Designing a minibinder against a bacterial DUF1697 protein

A surface of glycine-containing loops, lysines and scattered hydrophobic side chains poses a mixed chemical problem. A binder has to cover the nonpolar patches while compensating the charges and backbone groups that it takes away from water. The site considered here, on a bacterial DUF1697 domain-containing protein, was such a surface. All the structures and binding effects below came from computation, not from measurement.

Target sequence: MSRYISILRGINVSGQKKIVMKELKSLYESLGFENVVTYIQSGNVIFDSVIENVENIQRTIADAIKTKYDFEVPVDVRTSNQFKQVLACLPFDEVNLEADGTKMLVTFLTQQPQNDAFDSLMEYVNEPEKLVLGDKCIYLHCPNGYGKTKLSNVFIEKKLNVLATTRNLKSVNKLCELAN

Starting minibinder, 74 residues long: GRRLRRELEDLIEKFGLDDEYDALSRREKRRLVREFREFRRFRERVAREFGLTMAEAISQEVFELWFMDFRDSL

Co-folded model of the target and the binder:
Amino acid sequence: MSRYISILRGINVSGQKKIVMKELKSLYESLGFENVVTYIQSGNVIFDSVIENVENIQRTIADAIKTKYDFEVPVDVRTSNQFKQVLACLPFDEVNLEADGTKMLVTFLTQQPQNDAFDSLMEYVNEPEKLVLGDKCIYLHCPNGYGKTKLSNVFIEKKLNVLATTRNLKSVNKLCELAN
Amino acid sequence: GRRLRRELEDLIEKFGLDDEYDALSRREKRRLVREFREFRRFRERVAREFGLTMAEAISQEVFELWFMDFRDSL
């Protein structure tokens, strides 16, 4: 049995795609997942599973949500170790989680982008912002805050032709802690 | 103004941030409204520049990340 973290894209928005976190926990438990913990209304979930194929886990969760709630939610699933590697591979120097934790972000991608699409995205990166491609993710440093970046989740999705979900470094760190 | 505050509070409700918003002092809420004005103006420019709707430019993820950054500045 291995530990996983799932990140849901675009739930609990505008009275749309409403999912109560207590109900989401129960749904995961009904699928045979154990030690289920939810974090924040955006639908971050830590769980143990005997199913070890990440794509099957993603499909199982997405299908269950569609069956229960009658809407589709993209789901990004990684092992707890893969998720910790995302944090460990943060490409920025002199990181202070308290000072930088909301200004450094990870955009999780459903697939690795094509090189030419990523190169095109880089043309929109201007000082002092930094953007670095990782393993099915993009690391962002937005010193002026995410609200003042053109590199929002939707823009990245359109440029790279992928689905994406963005979390700040504080949230990523907390999920790693909860997964221990 | 009044319309801007209503818009902010509608987004707070829509994105499930009521508890965090209600925890702010009256002074902090006034600061949030002022910063929301600038945030919204910037997102309008982004929407025009990249052909996005305002719903796309002020998605849950963008708004929540901006609000967390605001709270961290307190």
């Amino acid at each position: 049995m291995s530990r996983y973290i799932s990140i849901l894209r675009g739930i609990n928005v505008s009275g749309q795609k409403k999912i109560v976190m207590k109900e989401l926990k129960s749904l995961y438990e009904s699928l045979g997942f154990e030690n289920v913990v939810t974090y924040i209304q955006s639908g971050n979930v830590i769980f143990d599973s005997v199913i070890e194929n990440v794509e099957n886990i993603q499909r199982t969760i997405a299908d269950a949500i569609k069956t229960k709630y009658d809407f589709e939610v993209p789901v990004d699933v990684r092992t707890s170790n893969q998720f910790k590697q995302v944090l460990a591979c943060l490409p920025f120097d002199e990181v202070n989680l308290e000072a930088d934790g909301t200004k450094m972000l990870v955009t999780f991608l459903t697939q690795q982008p094509q090189n030419d699409a990523f190169d095109s995205l880089m043309e929109y990166v201007n000082e002092p912002e930094k953007l670095v491609l990782g393993d099915k993710c993009i690391y962002l440093h937005c010193p002026n805050g995410y609200g003042k970046t053109k590199l929002s989740n939707v823009f990245i999705e359109k440029k790279l032709n992928v689905l994406a979900t963005t979390r700040n470094l504080k949230s990523v760190n907390k999920l790693c802690e909860l997964a221990n | 103004g009044r319309r801007l505050r209503r818009e902010l509070e509608d987004l707070i409700e829509k994105f499930g941030l009521d508890d965090e918003y209600d925890a702010l002092s009256r002074r902090e809420k006034r600061r949030l409204v002022r910063e929301f004005r600038e945030f919204r103006r910037f997102r309008e420019r982004v929407a025009r520049e990249f052909g996005l709707t305002m719903a796309e430019a002020i998605s849950q993820e963008v708004f929540e990340l901006w609000f967390m950054d605001f709270r961290d500045s307190l």

In the starting model, binder helix 3 lay along the target loop region from G147 to K150, while helix 4 reached target T102, K103, L105, Y146 and the strand around T166. Helix 1 touched target V13 and S14. Each mutant was made from the best design so far, the incumbent, and compared with it. Mutations always refer to binder residues.

For the F39→Y mutant, predicted binding deteriorated sharply. Binder F39, in helix 3, had rested against target G147, where the absence of a side chain lets a ring approach the backbone closely. The mutant could not be placed reliably on the target. Tyrosine adds only a hydroxyl, which may have found neither room nor a hydrogen-bond partner there.

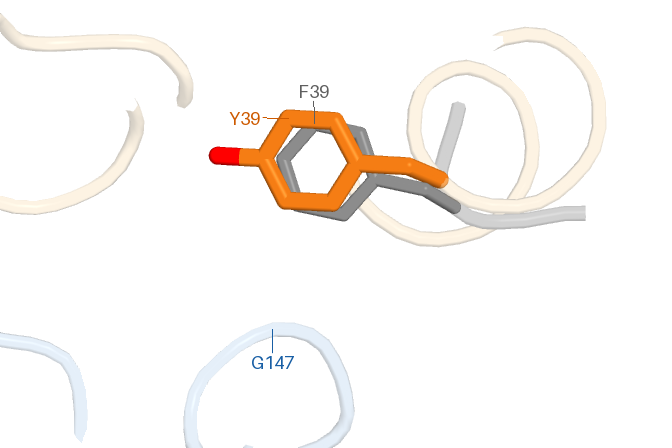
F39→Y beside target G147, with the old side chain gray, the new one orange and target residues blue. Only one of the repeated predictions is pictured each time, with dashes for its possible hydrogen bonds; the discussion ignores those that don't recur across predictions.

Binding after D69→N was predicted to be much weaker. Binder D69, in helix 4, had formed a hydrogen bond with target T102 and a salt bridge with target K103, and the mutant gave no trustworthy complex. Asparagine keeps the size and much of the hydrogen-bonding ability of aspartate, so the missing negative charge was the likely cause.

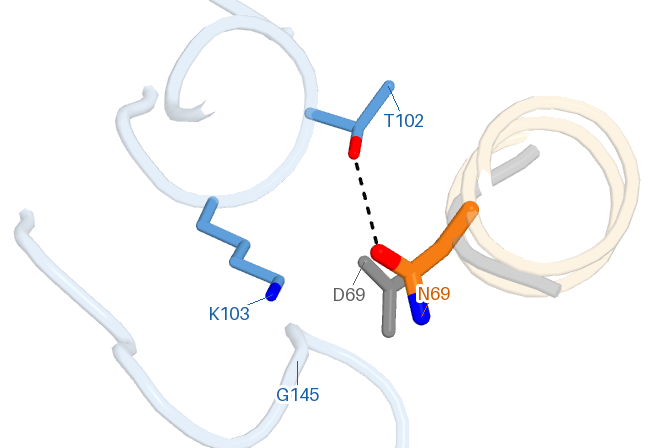
D69→N with target T102, K103 and G145.

Mutant E64→G was modelled as affinity-lowering. Binder E64 had only grazed target I40 and S42, and glycine made no lasting contact. So small a loss hardly explains the result. Glycine's flexibility may instead have destabilized helix 4, which carried much of the interface.

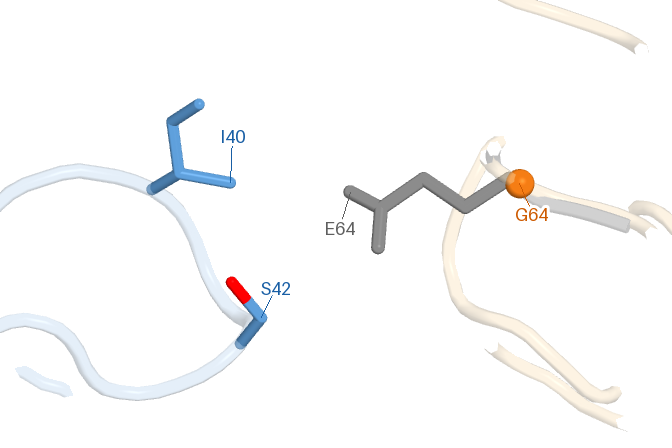
E64→G near target I40 and S42.

For the mutant combining Q60→L, M68→E and F70→V, predicted binding improved, and it became the incumbent. Within helix 4, L60 settled against target N12 and Q41, where glutamine had only brushed the surface. E68 exchanged methionine's contact with target I40 for a hydrogen bond to target N168, and position 70 stayed out of steady contact. The new hydrogen bond was a plausible contributor, but this comparison could not separate the mutations.

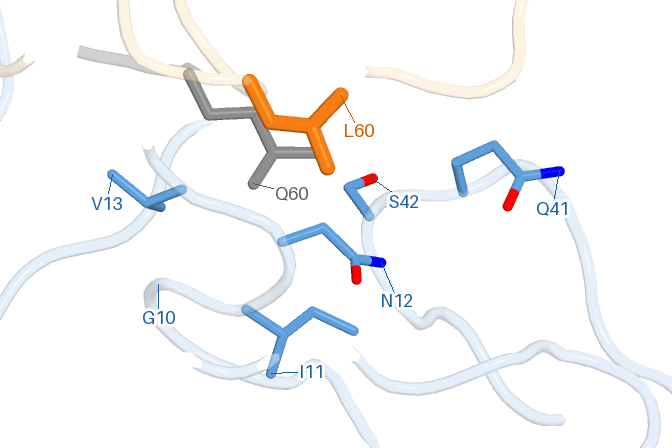
Q60→L with target N12, V13, Q41 and their neighbours.

Computed binding after E68→D was about the same, so E68 stayed. Both acids formed a hydrogen bond with target N168, suggesting that this partner could be reached by a carboxylate on either length of side chain.

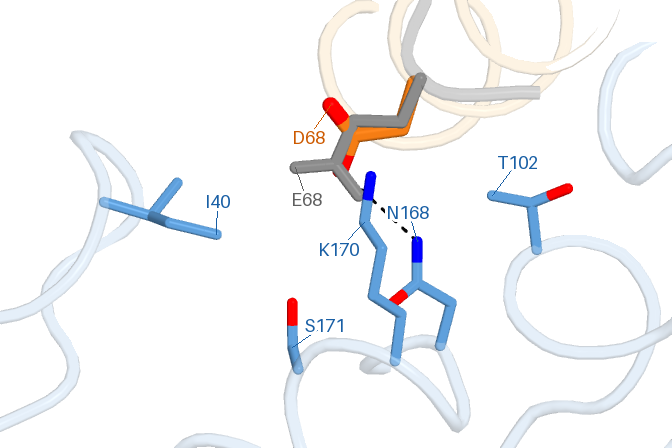
E68→D with target residues including T102, N168 and K170.

Mutant R43→S was predicted to lower affinity. From helix 3, binder R43 had donated a hydrogen bond to the backbone of target T149, whereas serine made no persistent contact. Exposed backbone carbonyls suit arginine's long, donor-rich side chain, and serine was probably too short to reach them.

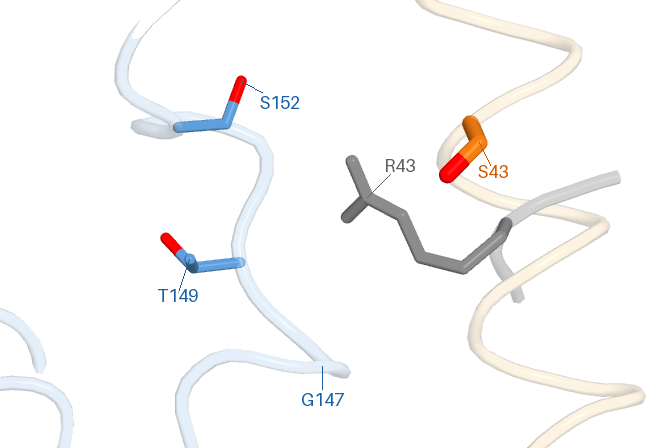
R43→S with target G147, T149 and S152.

For the L60→Q mutant, modelled binding improved. The restored glutamine lay against target N12 and V13 instead of N12 and Q41, and its amide may have suited this partly polar edge better. Elsewhere, binder R43 gained a hydrogen bond to target S152, and binder L52 met target K158. This new incumbent differed from the start only by M68→E and F70→V, so the earlier gain evidently came from one or both of those, with leucine carried along as a passenger.

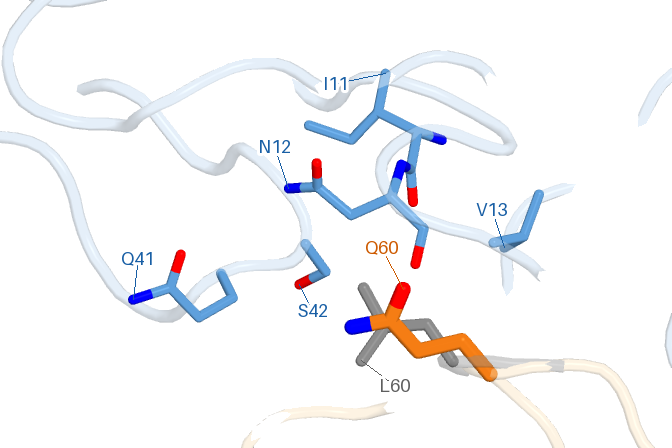
L60→Q with target residues including N12, V13 and Q41.

Binding after K14→L, L65→Y and D72→L was expected to be weaker. Binder L14 still touched target S14 but lost lysine's hydrogen bond to it, and L72 only skimmed the surface. Binder L65 had nestled among target L105, Y146, T166 and N168. Tyrosine there added hydrogen bonds to the target backbone, yet binder E61 lost its own to target N153 and T166. The larger ring may have displaced its neighbour, although its effect was not isolated.

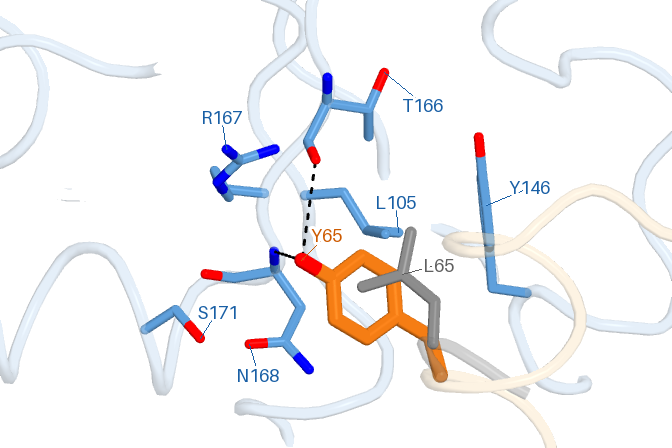
L65→Y among target residues including L105, Y146, T166 and N168.

Mutant F50→V was computed to be affinity-enhancing and became the incumbent. Valine, in helix 3, kept phenylalanine's contacts with target K150 and F155 and added target Y124. Binder E56 gained a salt bridge to target K158 and contact with target V154, while binder R43 traded target S152 for the backbone of G147. Some other contacts were lost, but the smaller side chain may have let this part of the binder sit more snugly.

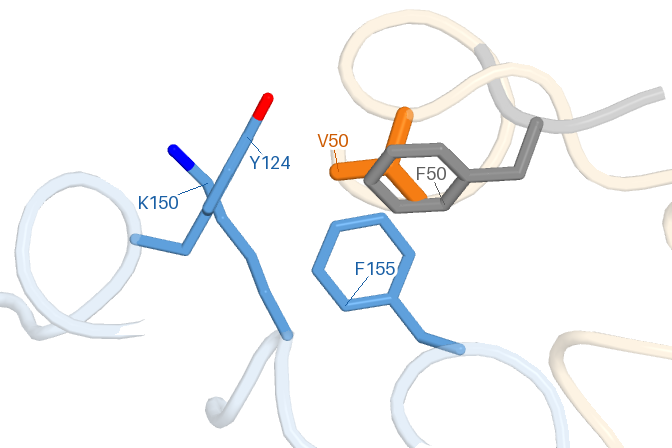
F50→V with target Y124, K150 and F155.

For the G16→S mutant, predicted binding persisted essentially unchanged, and glycine was kept. This binder loop position went from no stable contact to a glancing approach to target N12 and K18. Binder E61 also regained its hydrogen bond to target N153, without evident benefit. Position 16 was probably too peripheral to matter much.

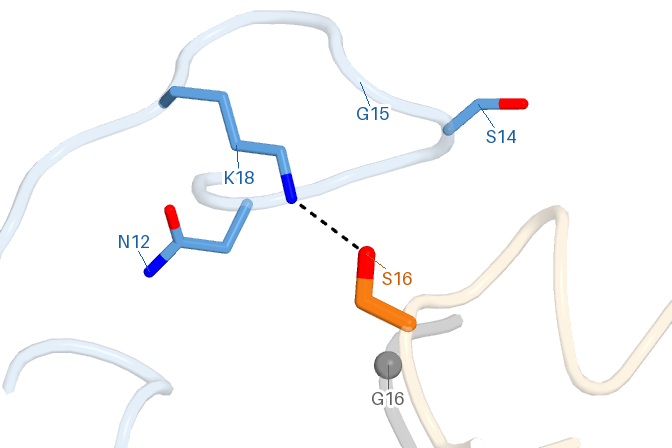
G16→S near target N12, S14, G15 and K18.

Binding after R43→Y, E61→L and L65→N was computed to be far weaker, with no dependable bound arrangement. In the incumbent, R43 had bonded to the backbone of target G147 and T149, E61 to target Y146 and the N153 backbone, and L65 had covered target L105 and Y146. The mutant removed charged hydrogen-bonding groups and put a polar amide at a hydrophobic patch. Any of these changes could have been responsible.

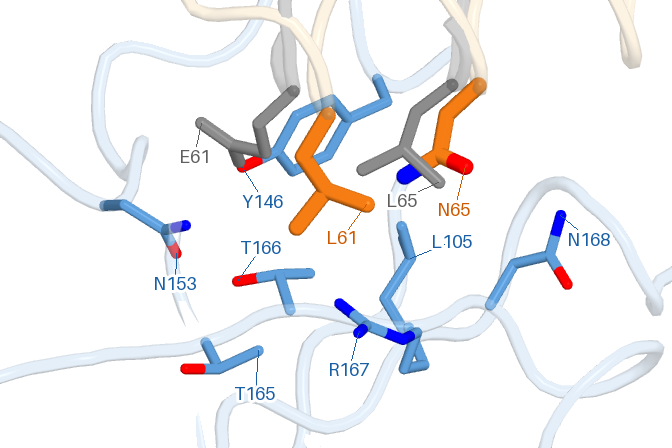
L65→N and E61→L laid onto the earlier design's pose, with target residues including L105, Y146 and N153.

The mutant carrying F39→T, F42→Y and L52→E was modelled as affinity-lowering. Binder T39 still touched target G147, and Y42 added a hydrogen bond to the backbone of target K148. Binder L52 had leaned on target K158, but glutamate scarcely reached it and formed no salt bridge despite the opposite charge. Binder E61 also lost hold of target Y146. Reduced nonpolar contact may have outweighed the new bond.

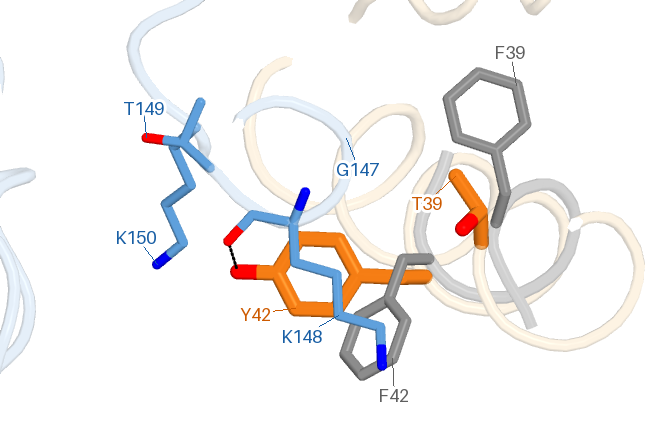
F42→Y and F39→T along target G147, K148, T149 and K150.

For the V50→L mutant, binding was predicted to remain about the same, and valine stayed. Leucine met the same target residues, Y124, K150 and F155, although binder E61 lost its contact with target Y146. With both aliphatic residues faring alike, this patch seemed to prefer a hydrophobic group less bulky than phenylalanine.

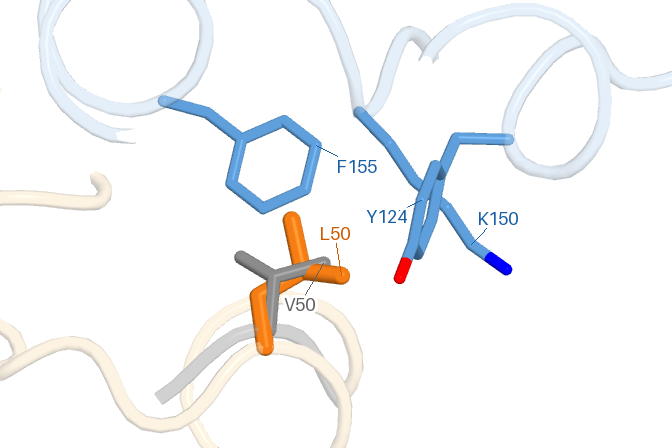
V50→L with target Y124, K150 and F155.

Modelled binding after F39→Q, L52→M and L65→Y was much weaker. Binder Q39 gained a hydrogen bond to the backbone of target G147, M52 lay on target F155 instead of K158, and Y65 again bonded to the backbone of target T166 and N168. Meanwhile, binder E61 left target Y146 and binder W66 left target G147. No single mutation could be blamed, but the added hydrogen bonds did not rescue the design, perhaps because they merely replaced bonds to water.

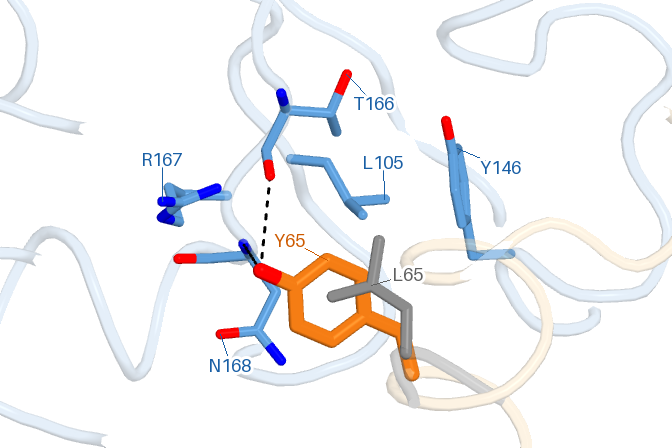
L65→Y with target L105, Y146, T166, R167 and N168.

The mutant with R43→K, L52→V and D72→Y was predicted to be affinity-lowering. Binder K43 bonded to target S152 in place of the G147 and T149 backbone, and the shorter V52 only grazed target K158. Binder Y72 touched target T102 and replaced aspartate's salt bridge to target K170 with a hydrogen bond. Each change could have contributed. At position 43, keeping the positive charge did not keep arginine's contacts.

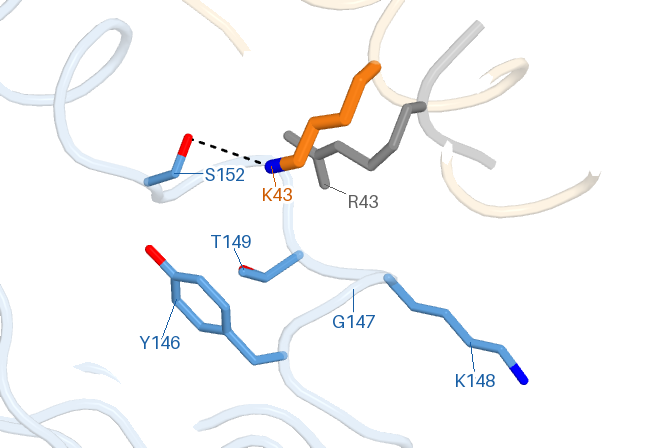
R43→K with target residues including G147, T149 and S152.

For the R43→P mutant, computed binding deteriorated severely, and no convincing complex emerged. Proline cannot donate the hydrogen bonds that arginine had made to the backbone of target G147 and T149. It also tends to break helices, so distortion of helix 3 may explain why the penalty was larger than serine's had been.

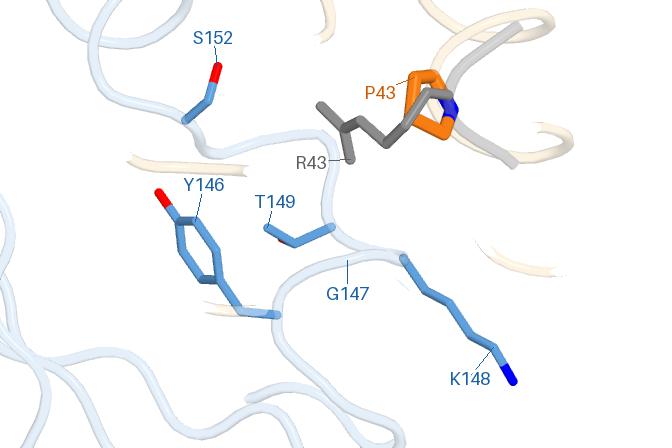
R43→P laid onto the earlier design's pose, with target residues including G147 and T149.

Binding after K14→L, D69→V and D72→W was predicted to be far weaker. Binder L14 stayed against target S14, with a hydrogen bond between their backbones. Binder V69 touched target T102 and G145 but lost the hydrogen bond to T102 and the salt bridge to K103, while W72 gave up the salt bridge to target K170. Removing the acids from beside these lysines was the likeliest cause, consistent with D69→N, although the mutations were not separated.

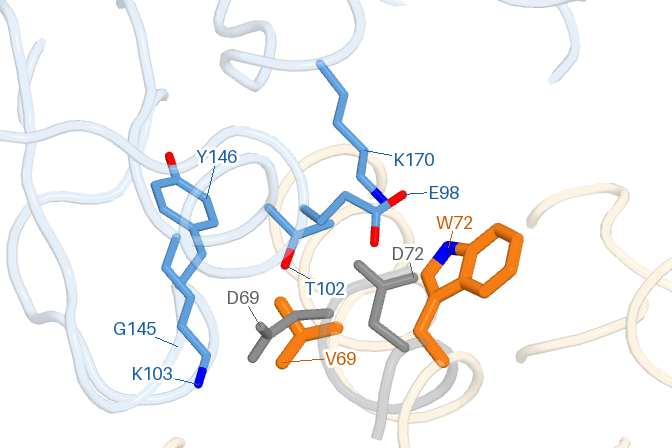
D69→V and D72→W with target residues including T102, K103 and K170.

The best design overall was therefore the incumbent established by F50→V, which also carried M68→E and F70→V. Its interface was modelled with confidence, and its predicted binding was far better than that of the start.

Final sequence: GRRLRRELEDLIEKFGLDDEYDALSRREKRRLVREFREFRRFRERVAREVGLTMAEAISQEVFELWFEDVRDSL

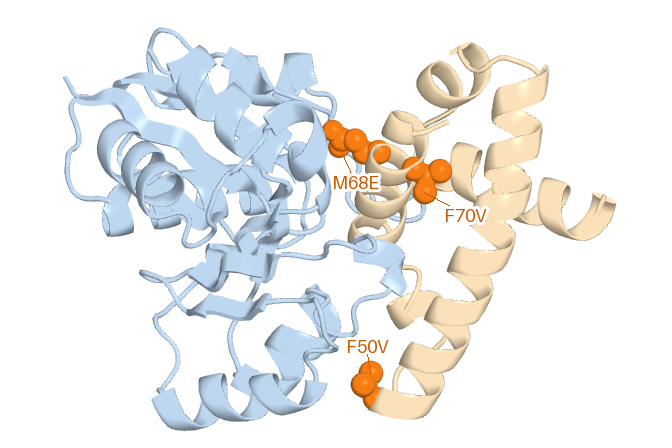
The final complex, with the target pale blue, the binder pale orange and the side chains that differ from the start as orange spheres.

Taken together, the predictions favored a binder that met the target's exposed backbone with helix 3 and its lysines with well-placed acids. Single mutations gave the clearest support to phenylalanine at 39 against target G147, arginine at 43 reaching the backbone of target G147 and T149, and aspartate at 69 beside target T102 and K103. They also favored valine or leucine at 50, against target Y124, K150 and F155, and glutamine over leucine at 60. Either acid served at 68, opposite target N168.

Evidence from combined mutations, which was less direct, favored keeping leucine at binder positions 52 and 65, glutamate at 61 and aspartate at 72. The changes to avoid were tyrosine at 39, a neutral residue at 69, serine or proline at 43, glycine at 64 and probably a bulky or polar replacement at 65. Across this site, the predictions favored preserving close fit and charge pairing over adding hydrogen bonds at their expense.